Side-chain replacements in a nanobody modelled against HPr

The surface that the nanobody covered on its target, the phosphocarrier protein HPr from Actinomycetes, was formed by two helical stretches and their neighboring loops. It was largely nonpolar, rich in alanine, valine and methionine, with a histidine and an arginine along one side. The structures described here were all computed, and each statement about binding is a prediction drawn from a modelled interface, with no measurement behind it.

Target sequence: MFSKTVKVGSSVGLHARPAAKVAQAAADFAEPVTIRSEKGEPVDASSVMMLMTLAAGQGDTLIVESENEAAVRAVSYVLGKDLDI

Starting nanobody (VHH) sequence: QVKLQESGGGLVQPGESLTLSCAVSVRGFSLYLFGWYRQAPGKQREMVASIVGVGITRYLDSVKGRFTVSRDNTKNTVKLQMNSLKPEDTAIYYCNAAYAEGPTLWEYWGQGTQVTVSS

A model of the two together, with the target as the first chain:
């Protein structure tokens, strides 16, 4: 199990548009990818709706986890970009 | 298939309030996500407020405490209550509807309503 801590890059937070980009990155891998807040329950990173339930704002710390290290890296990279530009 | 119509814009003085309304023509209104975006001349369009389900709302930092987004699933409307308006809130305000299925997002936009705040 691999994990990476990342700060949300999207300037208004993880609303529908950035959530969709994160979800598509997760969906490119066969292995499940989850995202959680530091104290929260993990959600399916390939679901736009589940990602939005995190209610994450810009700069909030999230944890990306998967059995596939490449998936963790890919999803973390997308999550950390400012997807609102 | 999905149609959005904004209303409630206008010219107001600083400190006044406006309520924007978005009438949404769609089957399955309760399954949709909604948001309000704004665009001032020469600036990029920015999200102002979003509402997912009944309890997940998000606001642009500069409008927190002043703006409130809500949805009425019986009237198929989304509203933006704008209090303590400032000249920097001057923009065209757009209603946005989105439908999500797994990693895929479909978006729909209204035509916009002008809000002008001047002294």

Residues are numbered sequentially along each chain, without an antibody numbering scheme, and all replacements were in the binder. In the starting model, binder L33 in CDR1 and V52 and I56 in CDR2 covered the target helix bearing M49, M52 and T53. Binder R58, also in CDR2, reached the target loop at A55 and A56, and framework M47 lay against target V12 and H15. CDR3 spanned both helical stretches, from target V48 and M49 to the segment between A16 and A27. Each variant was made from the best design so far and compared with it, beginning with the starting sequence.

Once P103T was in the sequence, predicted affinity was much lower. The CDR3 proline had rested against target A23 and A27, and with threonine in its place the binder could not be positioned reliably on the target. Proline restricts the backbone and offers a compact nonpolar ring to a flat alanine surface, so the replacement may have cost both loop shape and fit.

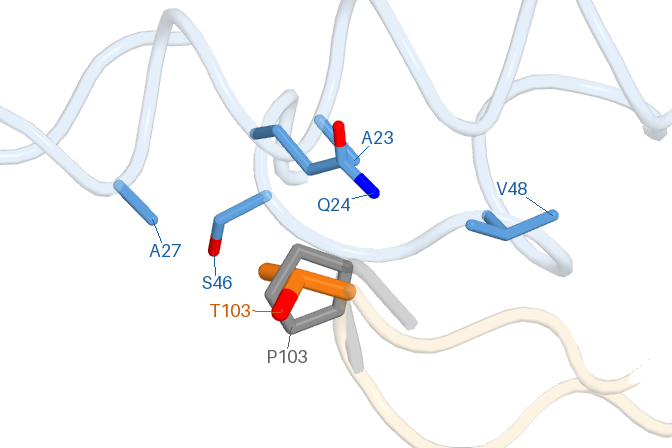
P103T is shown near target A23, A27 and V48, with the old side chain gray, the new one orange and the target's residues blue. In every panel, a dashed line is a polar contact in that particular model; a bond that most other predictions lack is treated as absent in the text.

By the model's reckoning, I56P/E107T was a far weaker binder than the starting design. Binder I56 had touched target T53, while E107 in CDR3 had lain against target R17 and formed a salt bridge with it. The variant yielded no dependable complex. Proline could have distorted CDR2, and threonine cannot pair charges with arginine, but the two effects could not be separated.

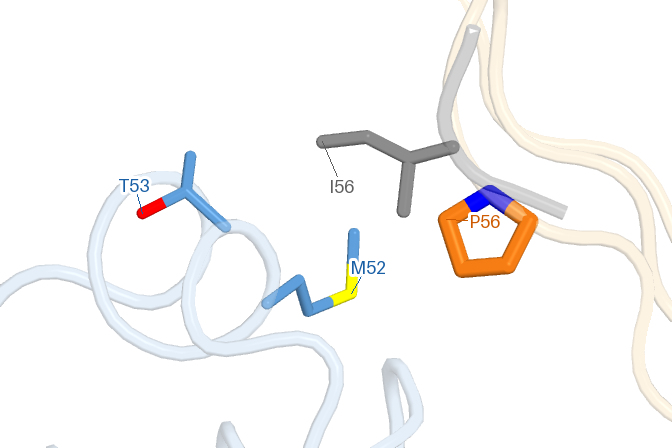
The I56P replacement is shown with target M52 and T53.

All told, R58K was predicted to bind the target about as well as the starting design. The arginine had contacted target A55 and hydrogen-bonded to the backbone of A55 and A56. Lysine kept the contact and the bond at A55 but lost the bond to A56. Another long, positively charged donor apparently served this loop equally well, and both positions of the backbone did not need to be engaged.

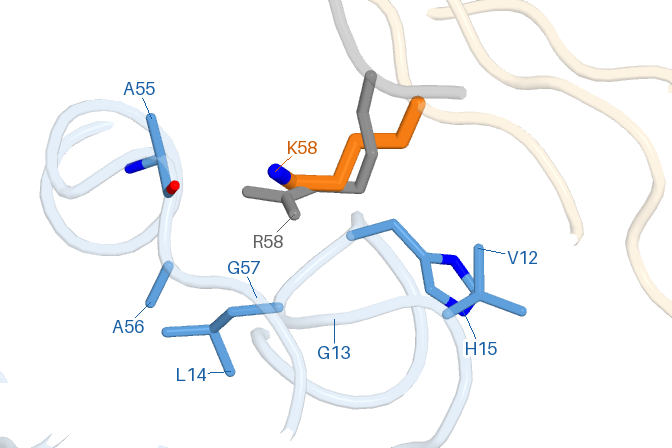
R58K is shown with target residues V12 to H15 and A55 to G57.

With I56H in place, computed affinity was essentially unchanged. The histidine made no consistent contact with the target, whereas isoleucine had touched T53, and binder R58 also lost its hydrogen bond to the backbone of target A55. Neither interaction therefore appeared to contribute much. The starting design remained the reference.

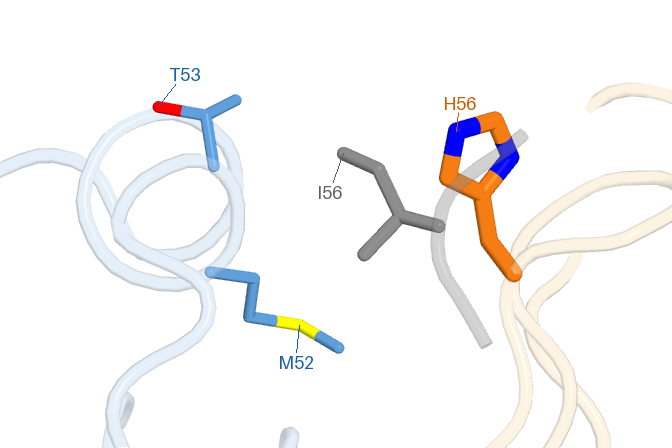
I56H is shown beside target M52 and T53.

The model rated A100Y/E107W a much poorer binder than the starting design. Binder A100 in CDR3 had sat against target V48 and M49, and E107 had paired with target R17. No trustworthy binding arrangement emerged with the two aromatic residues. Crowding where a methyl group had sufficed and loss of the charge pair were both plausible causes.

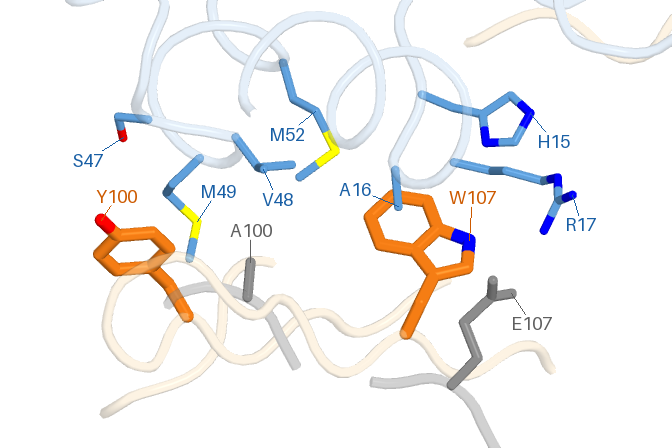
A100Y/E107W is shown with target residues including R17, V48 and M49.

Overall, L33M/P103W was expected to bind far more weakly. Binder L33 had covered target M49 and M52, and P103 had met target A23 and A27, but the placement of the variant was too uncertain to assign new contacts. Methionine is a fairly conservative substitute for leucine. Removal of the proline was the likelier cause, given the result for P103T, although this pair did not isolate it.

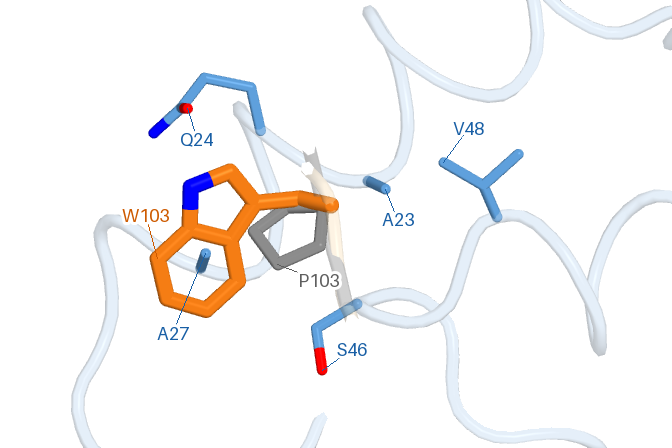
The P103W replacement is shown near target A23, Q24 and A27.

Once A100W was introduced, predicted affinity fell sharply. The alanine's contacts with target V48 and M49 gave way to a complex that could not be modelled with confidence. Because this was a single replacement, the loss could be assigned to position 100. The site probably had too little room for an indole ring, however well its nonpolar character matched valine and methionine.

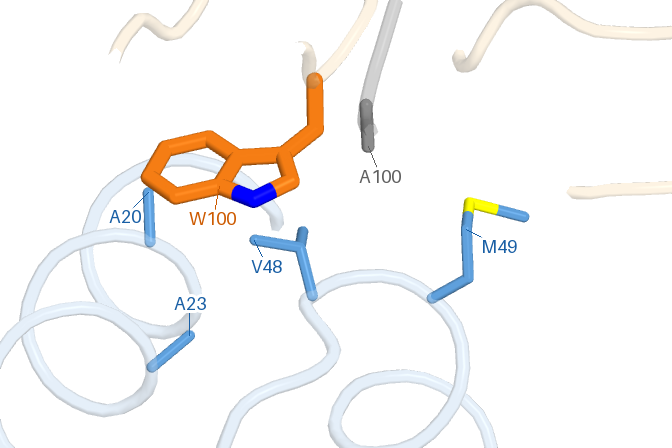
A100W is shown near target V48 and M49, with the variant laid onto the earlier design's pose.

In the model's estimate, V52W was about as good a binder as the starting design. Valine had contacted target M52, whereas tryptophan lay against target M49 and T53, and binder L33 lost its own contact with M49. This CDR2 position thus had room for a large ring, but the ring seemed only to redistribute contacts along the same helix. It was not carried forward.

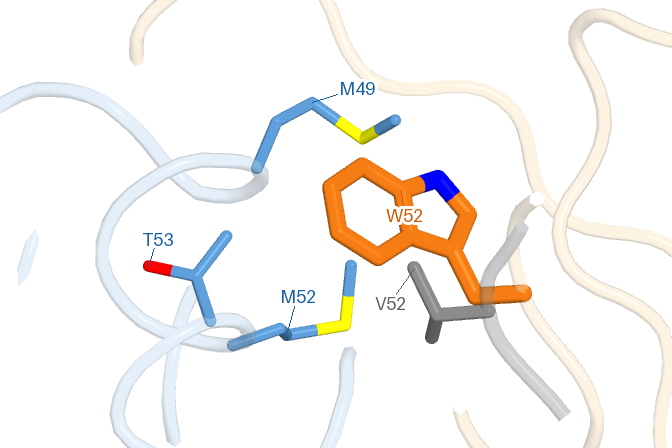
V52W is shown with target M49, M52 and T53.

Taken together, the replacements in R58I/G102Y weakened predicted binding greatly. Binder R58 had bonded to the backbone of target A55 and A56, and G102 in CDR3 had formed a backbone-to-backbone hydrogen bond with target V48. The variant had no well-defined position on the target. An isoleucine side chain cannot donate hydrogen bonds, and a tyrosine could have obstructed the close backbone approach that glycine allows, so either may have contributed.

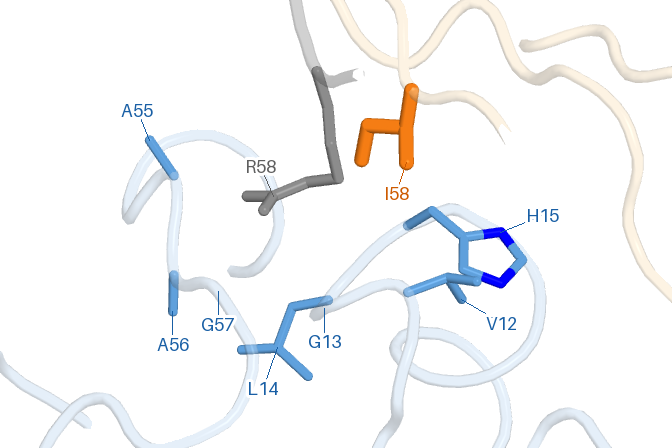
The R58I replacement is shown with target V12 to H15 and A55 to G57.

With G102P/E107R in the sequence, computed affinity was far lower. The backbone bond from binder G102 to target V48 and the salt bridge from E107 to target R17 were both at stake, and no reliable complex was obtained. Proline lacks an amide hydrogen and cannot adopt many glycine conformations, while arginine at 107 would face a like charge. Their separate effects were unknown.

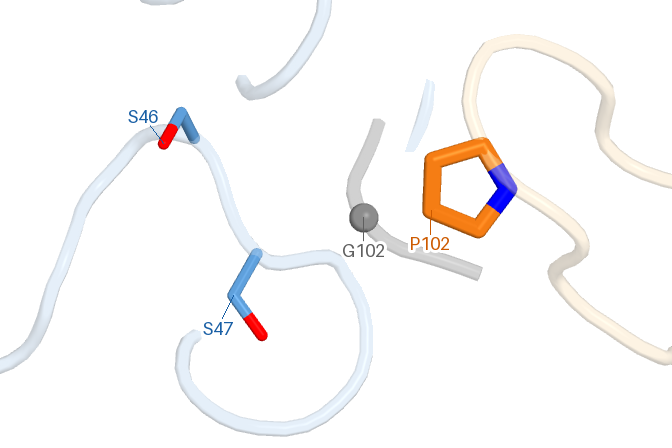
G102P is shown near target S46 and S47, with the variant laid onto the earlier design's pose.

As modelled, R58K/P103T was a much weaker binder than the starting design. Binder R58 had engaged target A55 and A56, and P103 had covered target A23 and A27, but neither new residue could be placed with confidence. R58K alone had been neutral and P103T alone strongly unfavorable, which pointed to the lost proline as the cause.

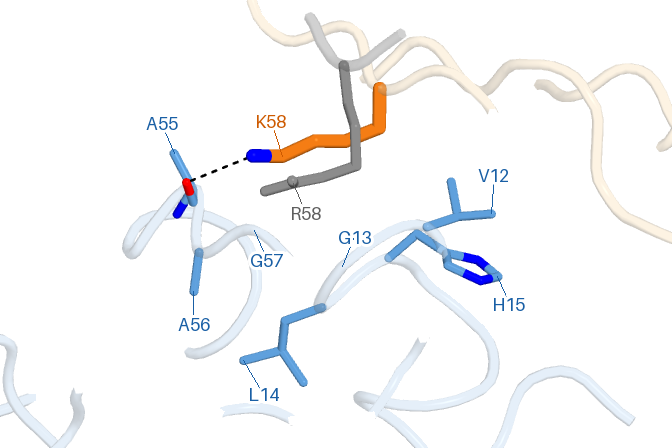
The R58K replacement from this pair is shown with target H15, A55 and A56 and their neighbors.

On the whole, L105P was predicted to bind much more weakly. The CDR3 leucine had lain across target A16, R17 and A20, and the proline variant gave no credible bound structure. Leucine suits a patch made of alanine methyl groups and the aliphatic part of an arginine. Proline probably lacked the reach to cover it and may also have bent the loop.

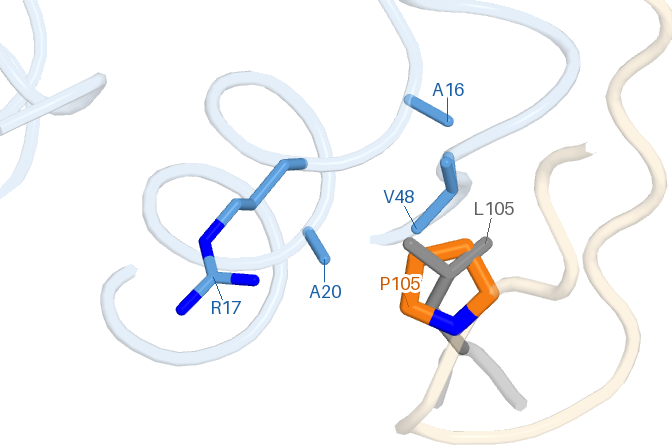
L105P is shown with target A16, R17, A20 and V48.

Once A100G/G102Q was present, expected affinity dropped steeply. Binder A100 and G102 had both engaged target V48, the former also touching M49, and the variant's position on the target was unresolved. The pair removed a methyl group at one site and added a side chain at the other. Either could have disturbed the close fit of CDR3 around V48.

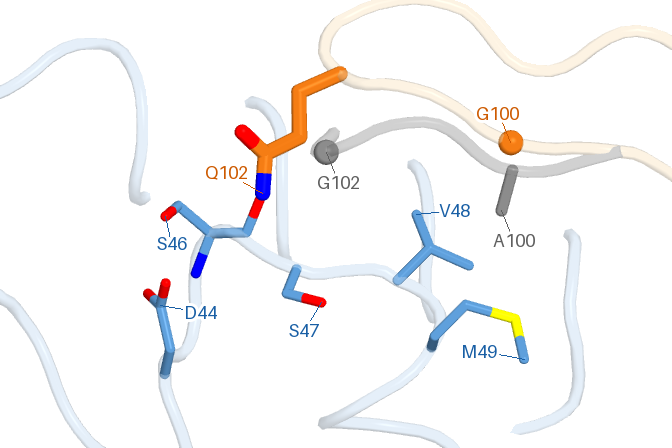
A100G/G102Q is shown near target S47, V48 and M49, with the variant laid onto the earlier design's pose.

By the model's reckoning, L33T was a stronger binder than the starting design, and it became the best design so far. Threonine kept the contact with target M52 but gave up M49. Elsewhere, binder R58 gained a contact with target G57 and lost its bond to the backbone of A55, while E107 moved from target R17 to A16 and lost its salt bridge. These contacts did not readily explain the gain. A side chain branched at the beta carbon may have sat better beside M52 than leucine did.

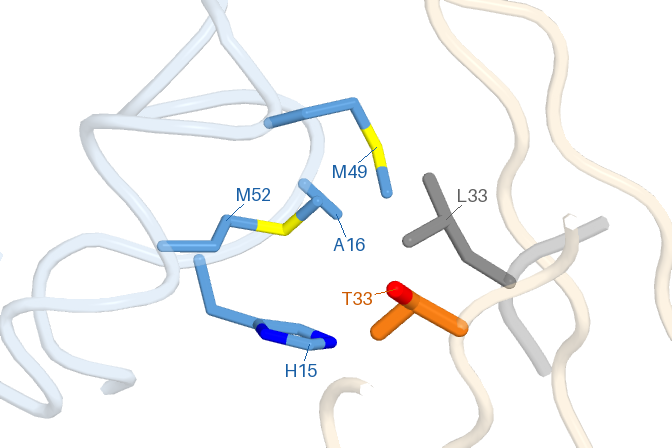
L33T is shown with target H15, A16, M49 and M52.

All told, V52L/G102V was predicted to bind far more weakly than the L33T design. In that design, binder V52 contacted target M52 and T53, and G102 retained its backbone bond with target V48. The variant could not be positioned dependably. Position 52 had earlier tolerated tryptophan, whereas every variant lacking G102 had fared badly, so suspicion fell on the glycine replacement, although that position was never changed alone.

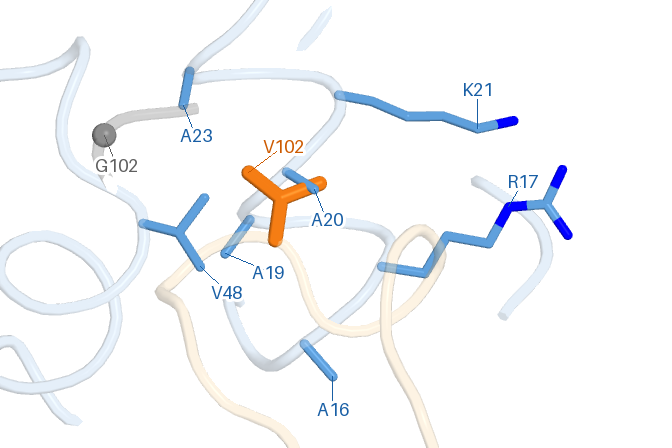
G102V is shown near target A20, A23 and V48, with the variant laid onto the earlier design's pose.

When R58Y was added to the L33T design, predicted affinity was lower. In this background the arginine had hydrogen-bonded to the backbone of target V12 and contacted A55 and G57. The tyrosine only grazed V12. In this model the ring did not settle against the target loops, which probably left the lost interactions uncompensated, and the variant was set aside.

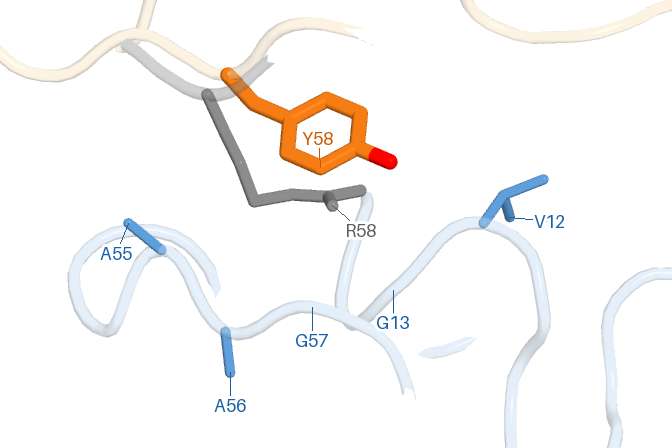
R58Y is shown with target V12, G13, A55, A56 and G57.

The model judged R58Y/Y99F a stronger binder than the L33T design, and both replacements were carried forward. In place of the arginine's contacts with target V12, A55 and G57, Y58 lay against target G13, L14, H15 and A55 and hydrogen-bonded to the backbone of L14 and M52. Binder Y37, I56 and L60 gained contacts with target R17, A55 and V12, respectively, while A100 lost target M49 and E107 lost target A16. Position 99 in CDR3 made no sustained contact with the target as either tyrosine or phenylalanine. Since R58Y alone had been unfavorable, removing the hydroxyl at 99 may have acted indirectly, letting the binder settle where Y58 could use both its ring and its hydroxyl. Y99F was not tested alone.

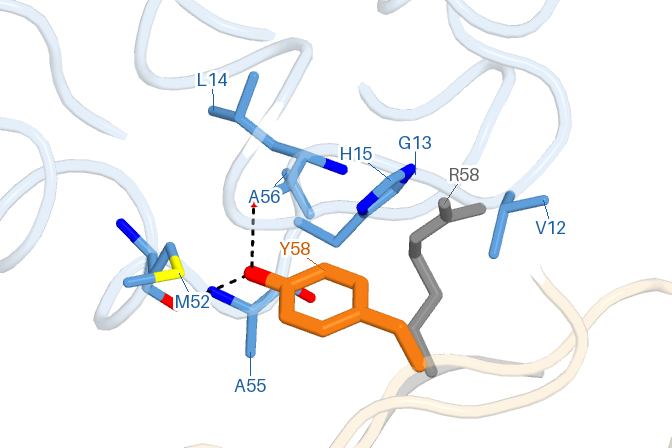
R58Y is shown with target G13, L14, H15, M52 and A55, with the old binder laid onto the new pose.

On balance, T33I was expected to bind no differently from the best design so far, and threonine was retained. Isoleucine kept the contact with target M52 and added A16 and M49. Binder V52 and A100 also gained contacts with target M49, and Y58 with target M52. The broader coverage brought no predicted benefit. The result suggested that the threonine hydroxyl was dispensable, and it was consistent with a preference for beta-branching, which the two residues share.

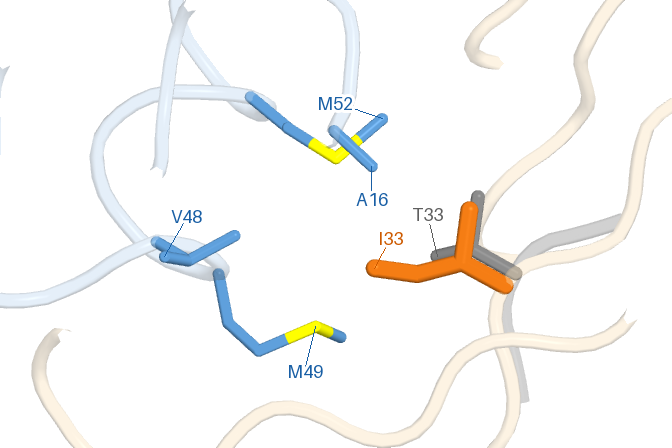
T33I is shown with target A16, V48, M49 and M52.

The best design overall carried L33T/R58Y/Y99F and was predicted to bind far more strongly than the starting nanobody. Its interface was modelled with confidence, and it included the salt bridge between binder E107 and target R17, which was also flanked by framework Y37 and W109.

Final sequence: QVKLQESGGGLVQPGESLTLSCAVSVRGFSLYTFGWYRQAPGKQREMVASIVGVGITYYLDSVKGRFTVSRDNTKNTVKLQMNSLKPEDTAIYYCNAAFAEGPTLWEYWGQGTQVTVSS

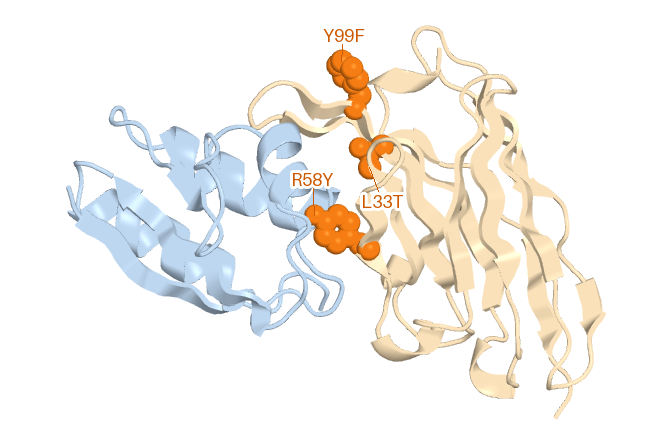
The final complex is shown with the target pale blue, the binder pale orange and the side chains that differ from the start as orange spheres.

The predictions favored a binder whose CDR3 fitted closely over the target's nonpolar helices: a small alanine at 100 against target V48, proline at 103 over target A23 and A27, and leucine at 105 across target A16, R17 and A20. They also supported keeping glycine at 102 for its backbone bond to target V48 and glutamate at 107 opposite target R17, although both were replaced only in pairs, and one improved model lacked the salt bridge. Beside target M52, they favored threonine or isoleucine at binder position 33. At 58 they favored a side chain able to hydrogen-bond to the target backbone, with tyrosine preferred only when accompanied by F99. Binder positions 52 and 56 were more permissive, accepting tryptophan and histidine without gain. The changes to avoid, according to the predictions, were bulk at 100, loss of the proline at 103, proline at 105 and probably any side chain at 102.